Researcher: The target is a Fic family protein from Bacillota, and the sequence shown may be only one domain of it. Target sequence: MHPLIRSAIFHYEFEFIHPFADGNGRMGRMWHSLLLGTWNEIFYWLPIEELIRSRQQNYYDALGQSDEEADSSYFVEYMLEVILDTLKETTIVGQPHELKNTKVQKLLEILDGEELSAAELMDRLQLSHKPSFRRNYLNPALKLGLIEMTIPEKPKSRNQKYRRK
The binder is a minibinder of 76 residues. Starting design: MSEFELTPEEREEEEEIRRSLEELAAEVREANYPPRIQTRVYQIAPVLAIYQGDDELLDEFYREFDEFKRRLAARN

A model of the two together, with the target as the first chain:
């Protein structure tokens, strides 16, 4: 079963079993985000819990409907809606194209007058996941011709740095 | 412009995510989930493909979602 669905089912089961005297809601939401984030790191940063809190009655209504129908699918569909709405809010504020442009702009600001390695750039951006950094920051900036390698003849050099064109 | 290549590890990770999203679409189709759950999955998957910068996967999900919508409309 795919993590996107399995995590929502786990969240429902956690709340249904109610294993702790207190804090079950917060723990269920935390585990849901953790399970999603191990699959896709974007979920570590999405404000899913904020949206749940702003729509708290809907959250409890979905739990109650699933309990009443003995069918987790009502809660699962609700949590997928929350995930979608959170993604759309991120997309609306910084549309996928605009979001990429913002990331490239941050990269350019860091390189203002400096030559830095990929590791140094990641550190300054507070990033730990190299493939996402390369896909969403470094490669777009290179393709747009906004930055360049200092050693272009050895693209994989351990001494490679990047600078603004 | 010099094209920047992913490391073998980075390529394998991106392929794993791609395969996982493809498996999600297949699971939803085969498991016969309620239409509302299938709809949510088909809405979420393209947005994730956009964040990953995977245009081929994005196009594939839009085609699958259009086909799903046609099947759903045919039932009504």
């Amino acid at each position: 079963m795919h993590p996107l669905i399995r995590s929502a089912i786990f969240h429902y089961e956690f709340e249904f079993i109610h294993p702790f005297a207190d804090g079950n809601g917060r723990m269920g939401r935390m585990w849901h985000s953790l399970l999603l984030g191990t699959w896709n790191e974007i979920f570590y940063w999405l404000p899913i819990e904020e949206l749940i809190r702003s729509r708290q009655q809907n959250y409890y209504d979905a739990l109650g409907q699933s309990d009443e129908e003995a069918d987790s699918s009502y809660f699962v569909e609700y949590m997928l809606e929350v995930i979608l709405d959170t993604l759309k809010e991120t997309t609306i504020v910084g549309q996928p194209h605009e979001l990429k442009n913002t990331k490239v702009q941050k990269l350019l600001e860091i390189l203002d007058g400096e030559e830095l390695s990929a590791a140094e750039l990641m550190d300054r951006l507070q990033l730990s996941h190299k493939p996402s950094f390369r896909r969403n920051y470094l490669n777009p900036a290179l393709k747009l011709g906004l930055i360049e390698m200092t050693i272009p003849e050895k693209p994989k050099s351990r001494n490679q740095k990047y600078r603004r064109k | 412009m010099s094209e920047f290549e992913l490391t073998p590890e980075e390529r394998e990770e991106e392929e794993e995510i791609r395969r996982s999203l493809e498996e999600l679409a297949a699971e939803v189709r085969e498991a016969n989930y309620p239409p509302r759950i299938q709809t949510r999955v088909y809405q979420i998957a393209p947005v994730l493909a956009i964040y990953q910068g995977d245009d081929e996967l994005l196009d594939e999900f839009y085609r699958e979602f259009d086909e799903f919508k046609r099947r759903l409309a045919a039932r009504n």
What does the site on the target look like?

Modeller: It is mostly helical, with three kinds of surface. A greasy stretch includes the target's L4, I5, W39, I42, F43, L80, I83, L84 and L87. Beside it lie two acids, E77 and E81, and elsewhere a basic patch of K130, R134 and R135. Every structure and every binding effect discussed here is computed, not measured.

Researcher: Trial 1 makes three substitutions in the starting design: E5H, E14M and L48->K. What happens?

Modeller: The predicted effect is strongly negative, so the starting design remains the best design so far. There, the binder's L48 packs against the target's W39, F43 and L87, E14 forms a salt bridge with R135, and the backbone of E5 hydrogen-bonds to R134. The model is too uncertain to show what replaces these contacts. A likely factor is the charge that lysine brings to a greasy pocket, though the three changes can't be separated.

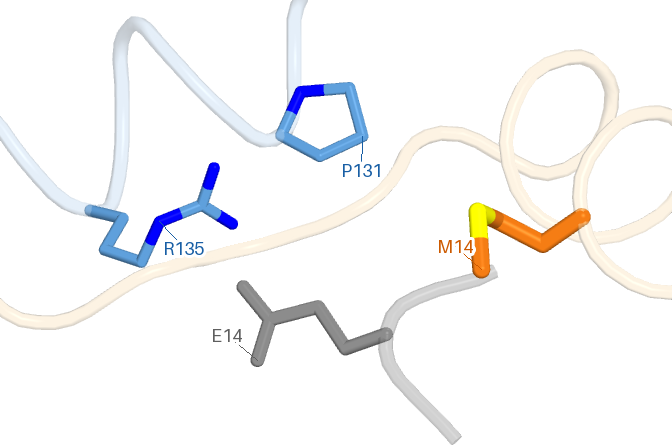
Close-up of E14->M, with the old side chain in gray, the new one in orange, and the target's P131 and R135 in blue. These views use one predicted model apiece and draw its polar contacts as dashes; the description keeps to bonds found in a majority of the models.

Researcher: Trial 2 combines Y42->F, P46->F and Y51->L, again in the starting design. Does that help?

Modeller: No, it is computed to be unfavorable, by a plain margin, and the starting design stays in place. Positions 42 and 46 have no steady target contact before or after. Y51 packs on the target's I42; L51 instead meets T91 and P140, and its backbone hydrogen-bonds to N139. The binder also shifts, and E10 and E14 lose their salt bridges with R134 and R135. Those lost charge pairs may cost more than the new contacts return.

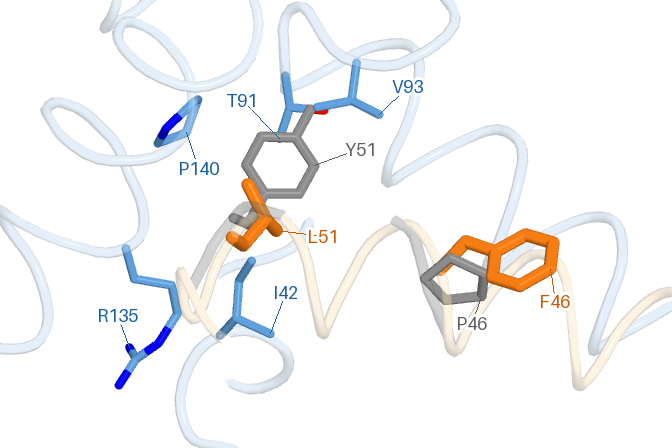
Close-up of Y51->L and P46->F, with the target's I42, T91, V93, R135 and P140.

Researcher: Trial 3 tests L24->Y and R40->A on the same parent. How do they fare?

Modeller: Together they have a strongly negative predicted effect, and the best design so far is unchanged. The binder's R40 forms salt bridges with the target's E77 and E81 and also packs on L80, while L24 packs on H2 and L4. No reliable arrangement emerges for the new side chains. Alanine has no charge to pair with the two acids, which probably contributes, but the share owed to L24->Y is unknown.

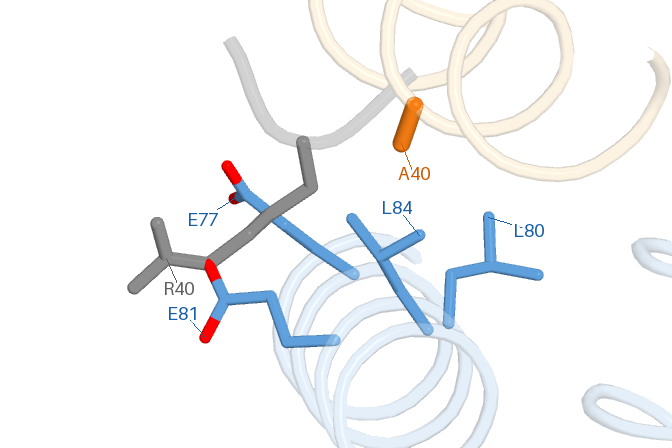
Close-up of R40->A, with the target's E77, L80, E81 and L84.

Researcher: Trial 4 returns to position 51 with Y51->I and adds Q52->H. What is the verdict?

Modeller: The predicted effect is positive, and plainly so; this pair becomes the best design so far. I51 keeps the contact with the target's I42 and adds T91. H52 hydrogen-bonds to N40, where Q52 has only a marginal contact with R135. Against that, the E5 backbone bond to R134 and the E14 salt bridge with R135 disappear. The added contacts may outweigh the lost ones, but neither substitution is tested alone.

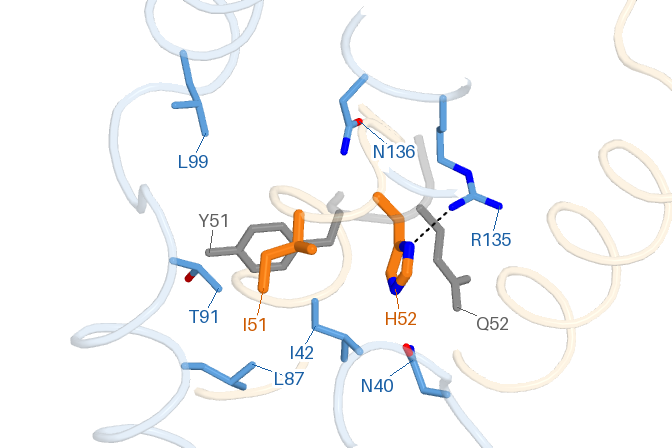
Close-up of Y51->I and Q52->H, with the target's N40, I42, L87, T91, L99, R135 and N136.

Researcher: Trial 5 builds on that new parent with E10->N and E14->L. Both remove an acid. Does it matter?

Modeller: It is computed to be unfavorable, again by a plain margin, so the trial 4 design is kept. Yet in this parent neither glutamate has a steady target contact, and neither replacement gains one. The binder's pose shifts, but the contacts do not explain the result.

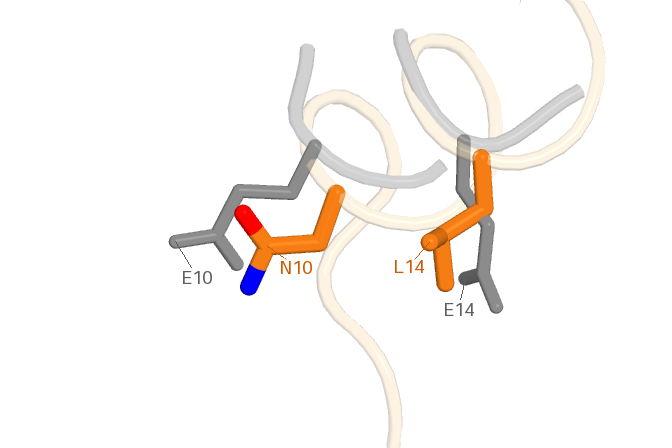
Close-up of E10->N and E14->L, with no target residue near enough to be drawn.

Researcher: Trial 6 takes the trial 4 design and applies E3->R, S20->V and L48->A. What do the predictions say?

Modeller: The effect is strongly negative, and the parent stands. S20 hydrogen-bonds to the target's H2 and W39 and packs on W39; L48 packs on W39, F43 and L87; E3 only grazes P155. The modelled pose of the variant can't be trusted in detail. One plausible cause is that alanine is too small to fill leucine's place, but the blame can't be divided.

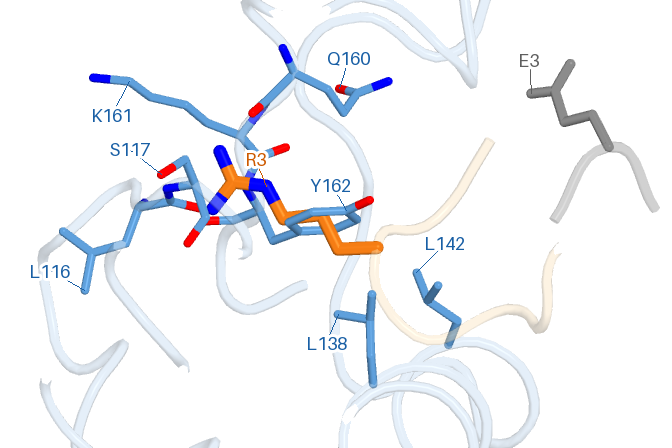
Close-up of E3->R, with the target's L116, S117, L138, L142, Q160, K161 and Y162.

Researcher: Trial 7 makes L21->F and A45->L and turns position 52 back with H52->Q. Where does that lead?

Modeller: This trio is computed to be favorable, by a plain margin, and becomes the best design so far. F21 packs on the target's W39, which L21 does not steadily touch in the parent; an aromatic pair is a reasonable explanation. Q52 gives up the hydrogen bond to N40, and position 45 has no steady target contact either way. Elsewhere, E14 regains its salt bridge with R135, and the binder's E13 no longer sits near the target's like-charged E41. S20 loses W39 and L48 loses F43. The gain belongs to the set, not to any one member.

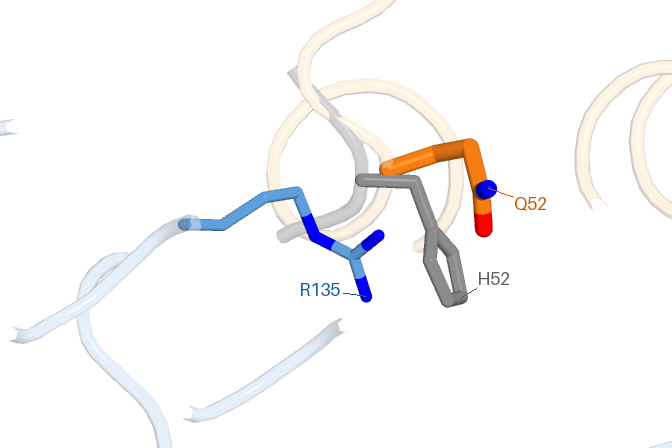
Close-up of H52->Q, with the target's R135.

Researcher: Trial 8 starts from the trial 7 design and changes L24->S, Q43->I and V47->F. Can the interface take them?

Modeller: Apparently not: the predicted effect is strongly negative, and the trial 7 design remains. L24 packs on the target's H2, L4 and W39, Q43 on L84, and V47 on L87, K88 and V93. What the new residues do is unclear, since the model settles on no dependable pose. Serine, small and polar, likely gives up much of L24's greasy contact, but the other two changes may matter as well.

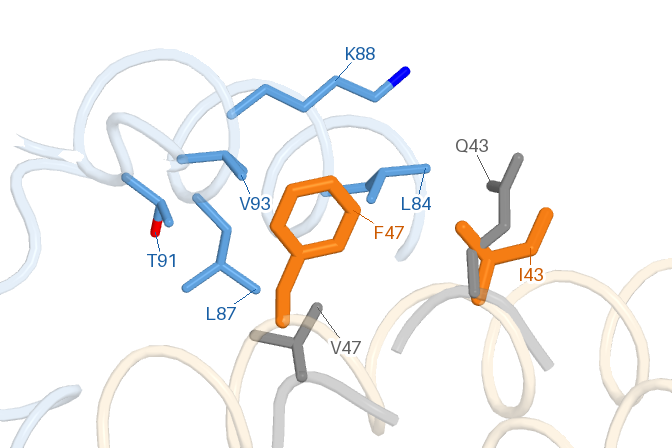
Close-up of V47->F and Q43->I, with the target's L84, L87, K88, T91 and V93.

Researcher: Trial 9 puts P34->D, I44->N and I50->A into the same parent. And the result?

Modeller: Strongly unfavorable, as computed, so nothing is carried forward. I44 packs on the target's L80 and L84, I50 packs on V93, and P34 lies at the edge, near S73. The new contacts can't be read with confidence. Polar asparagine is a poor match for two leucines, which may explain part of the loss.

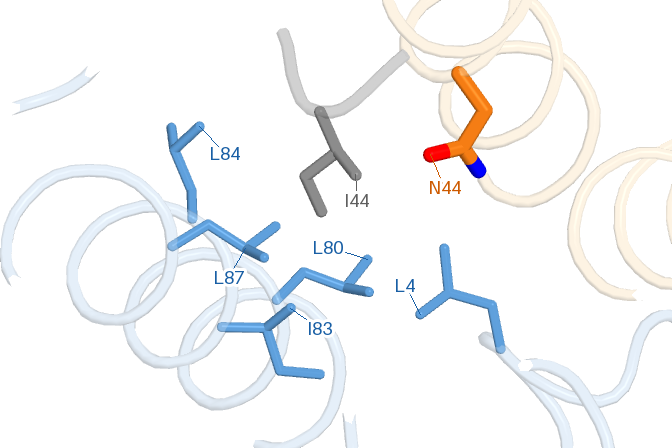
Close-up of I44->N, with the target's L4, L80, I83, L84 and L87.

Researcher: Trial 10 tries E10->S, I17->H and L48->N. What changes?

Modeller: The predicted effect is strongly negative, and the trial 7 design holds its place. Here E10 does engage the target, through salt bridges with K130 and R134. L48 packs on L87, and I17 only brushes N40. The variant's own contacts stay unresolved. Serine can't replace glutamate's charge, a probable factor among three changes made at once.

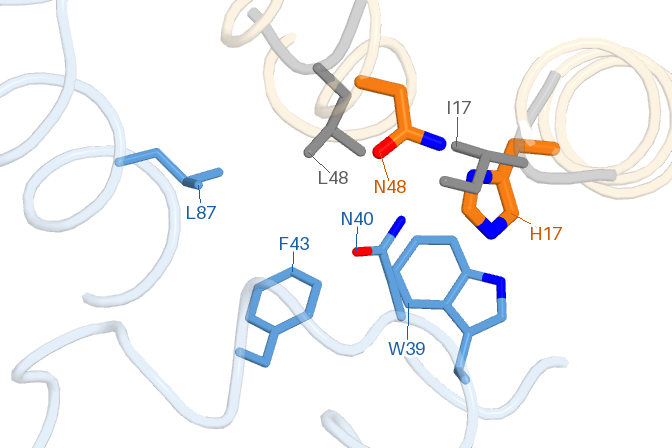
Close-up of L48->N and I17->H, with the target's W39, N40, F43 and L87.

Researcher: Trial 11 shortens an acid with E27->D and adds P35->A. Is there a difference?

Modeller: Almost none: the predicted effect is neutral, and the best design so far is retained. D27 keeps the hydrogen bond to the backbone of the target's H2 and still packs on H2, but loses M1. Position 35 has no steady target contact. E14 loses its salt bridge with R135, and E13 again sits near E41. Aspartate keeps the same charge, which may be why so little changes.

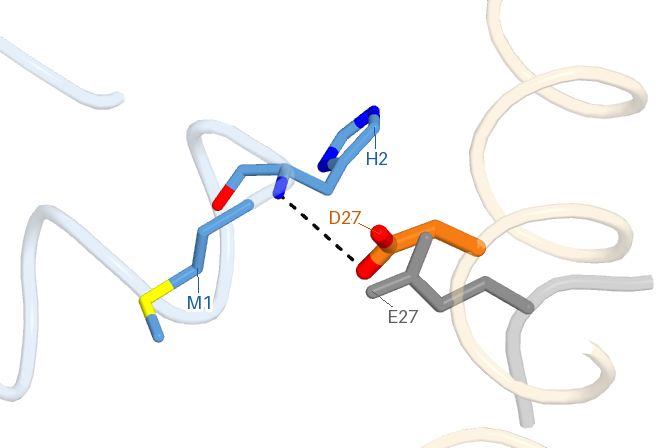
Close-up of E27->D, with the target's M1 and H2.

Researcher: Trial 12 moves to E22->Q and Y62->E. Do these positions matter?

Modeller: Hardly, by this prediction: the effect is about nil, and the parent is kept. Neither position has a steady target contact before or after, which fits a small effect. The pose does shift, with E10 no longer packing on K130 and V47 no longer packing on V93.

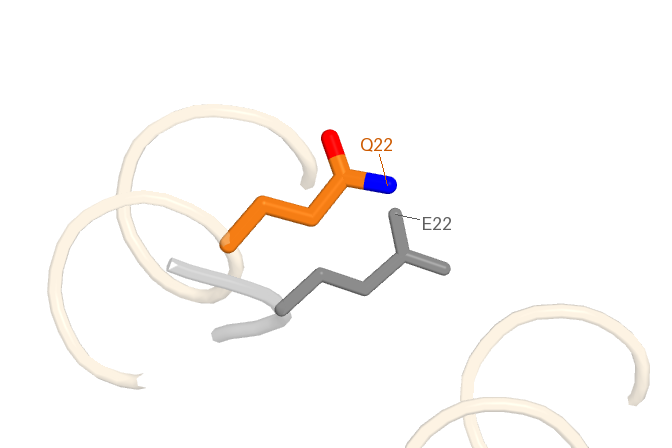
Close-up of E22->Q, with no target residue near enough to be drawn.

Researcher: Trial 13 pairs E27->D with Y62->E. Does the combination behave differently?

Modeller: It too comes out level, so the trial 7 design stays. D27 again holds the backbone of the target's H2 and drops M1, while position 62 remains out of contact. I50 loses V93. Keeping the acid at 27 probably preserves what matters most there.

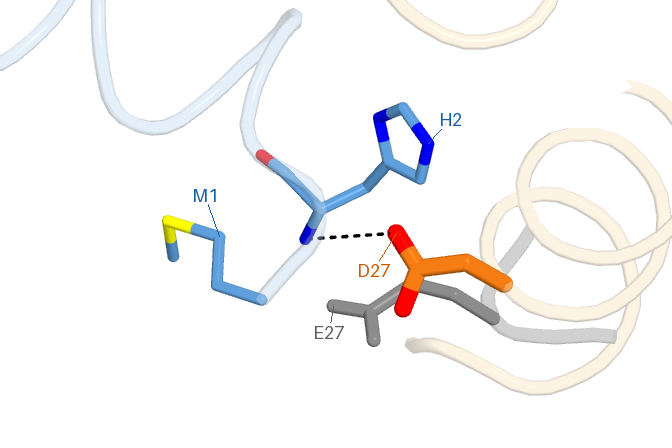
Close-up of E27->D beside the target's M1 and H2, in the variant that also carries Y62->E.

Researcher: Trial 14 applies E14->I, E23->R and I51->V. What follows?

Modeller: A strongly negative predicted effect; the parent is retained. I14 packs on the target's F20 instead of pairing with R135. V51 keeps I42 and gains L87, but loses T91 and the backbone hydrogen bond to R135. E23 moves from a marginal contact with H2 to none. The binder adopts a different pose, so no single swap explains the drop, though the lost charge at 14 is a likely contributor.

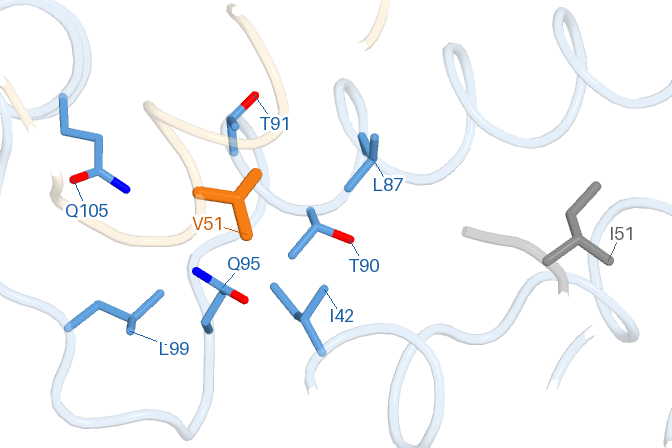
Close-up of I51->V, with the target's I42, L87, T90, T91, Q95, L99 and Q105.

Researcher: Trial 15 joins E15->R to E27->D. How does it compare?

Modeller: The two designs are predicted to be about equal, and the trial 7 design remains the best. Position 15 has no steady target contact with either residue. D27 keeps its bond to the backbone of H2 without M1, and E10 stops packing on K130. The retained acid at 27 again fits the small effect.

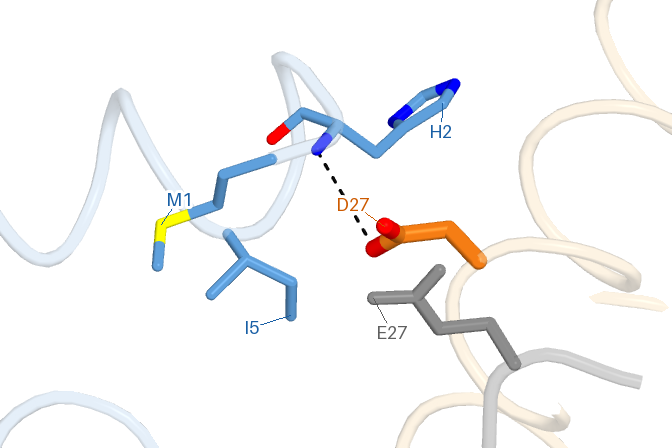
Close-up of E27->D, with the target's M1, H2 and I5.

Researcher: So which design is the overall best?

Modeller: The trial 7 design, which differs from the start by L21->F, A45->L and Y51->I, with Q52 restored. Its predicted gain over the start is large. Final design: MSEFELTPEEREEEEEIRRSFEELAAEVREANYPPRIQTRVYQILPVLAIIQGDDELLDEFYREFDEFKRRLAARN

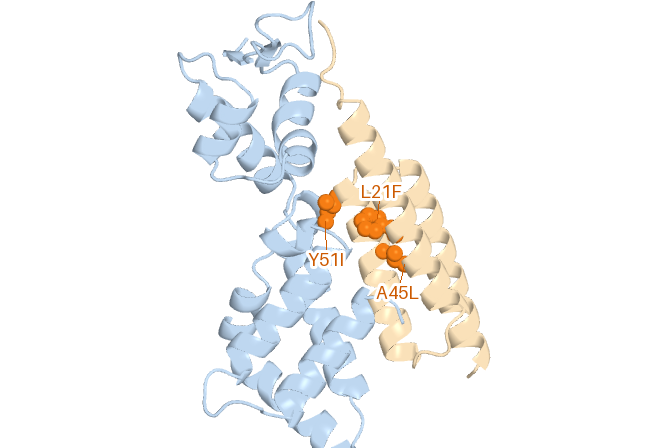
The whole final complex, with the target in pale blue, the binder in pale orange, and the side chains that differ from the start as orange spheres.

Researcher: What does this target want from a binder?

Modeller: The predictions favor a greasy ridge flanked by charges. On the binder, L24, I44, V47 and L48 face the target's hydrophobic stretch. Polar replacements at 24, 44 and 48 all appear in strongly negative trials, as do L24->Y, V47->F and L48->A, so size may matter too. Every one of those trials carries other changes, so the evidence is shared. At 51, isoleucine sits in both improved designs, while leucine and valine appear only in losing sets. An aromatic at 21, against W39, belongs to a favorable set.

For charge, the predictions favor arginine at 40, opposite E77 and E81, and acids at 10 and 14, near K130, R134 and R135. Uncharged replacements at these three positions occur only in losing trials, never alone. At 27, glutamate and aspartate look nearly interchangeable. Position 52 stays open: histidine arrives in one favorable set and leaves in another. Positions 15, 22, 35 and 62, out of steady contact, seem tolerant of the changes tried. What to avoid, then, is polarity or charge in the greasy ridge and the loss of charges that face their opposites.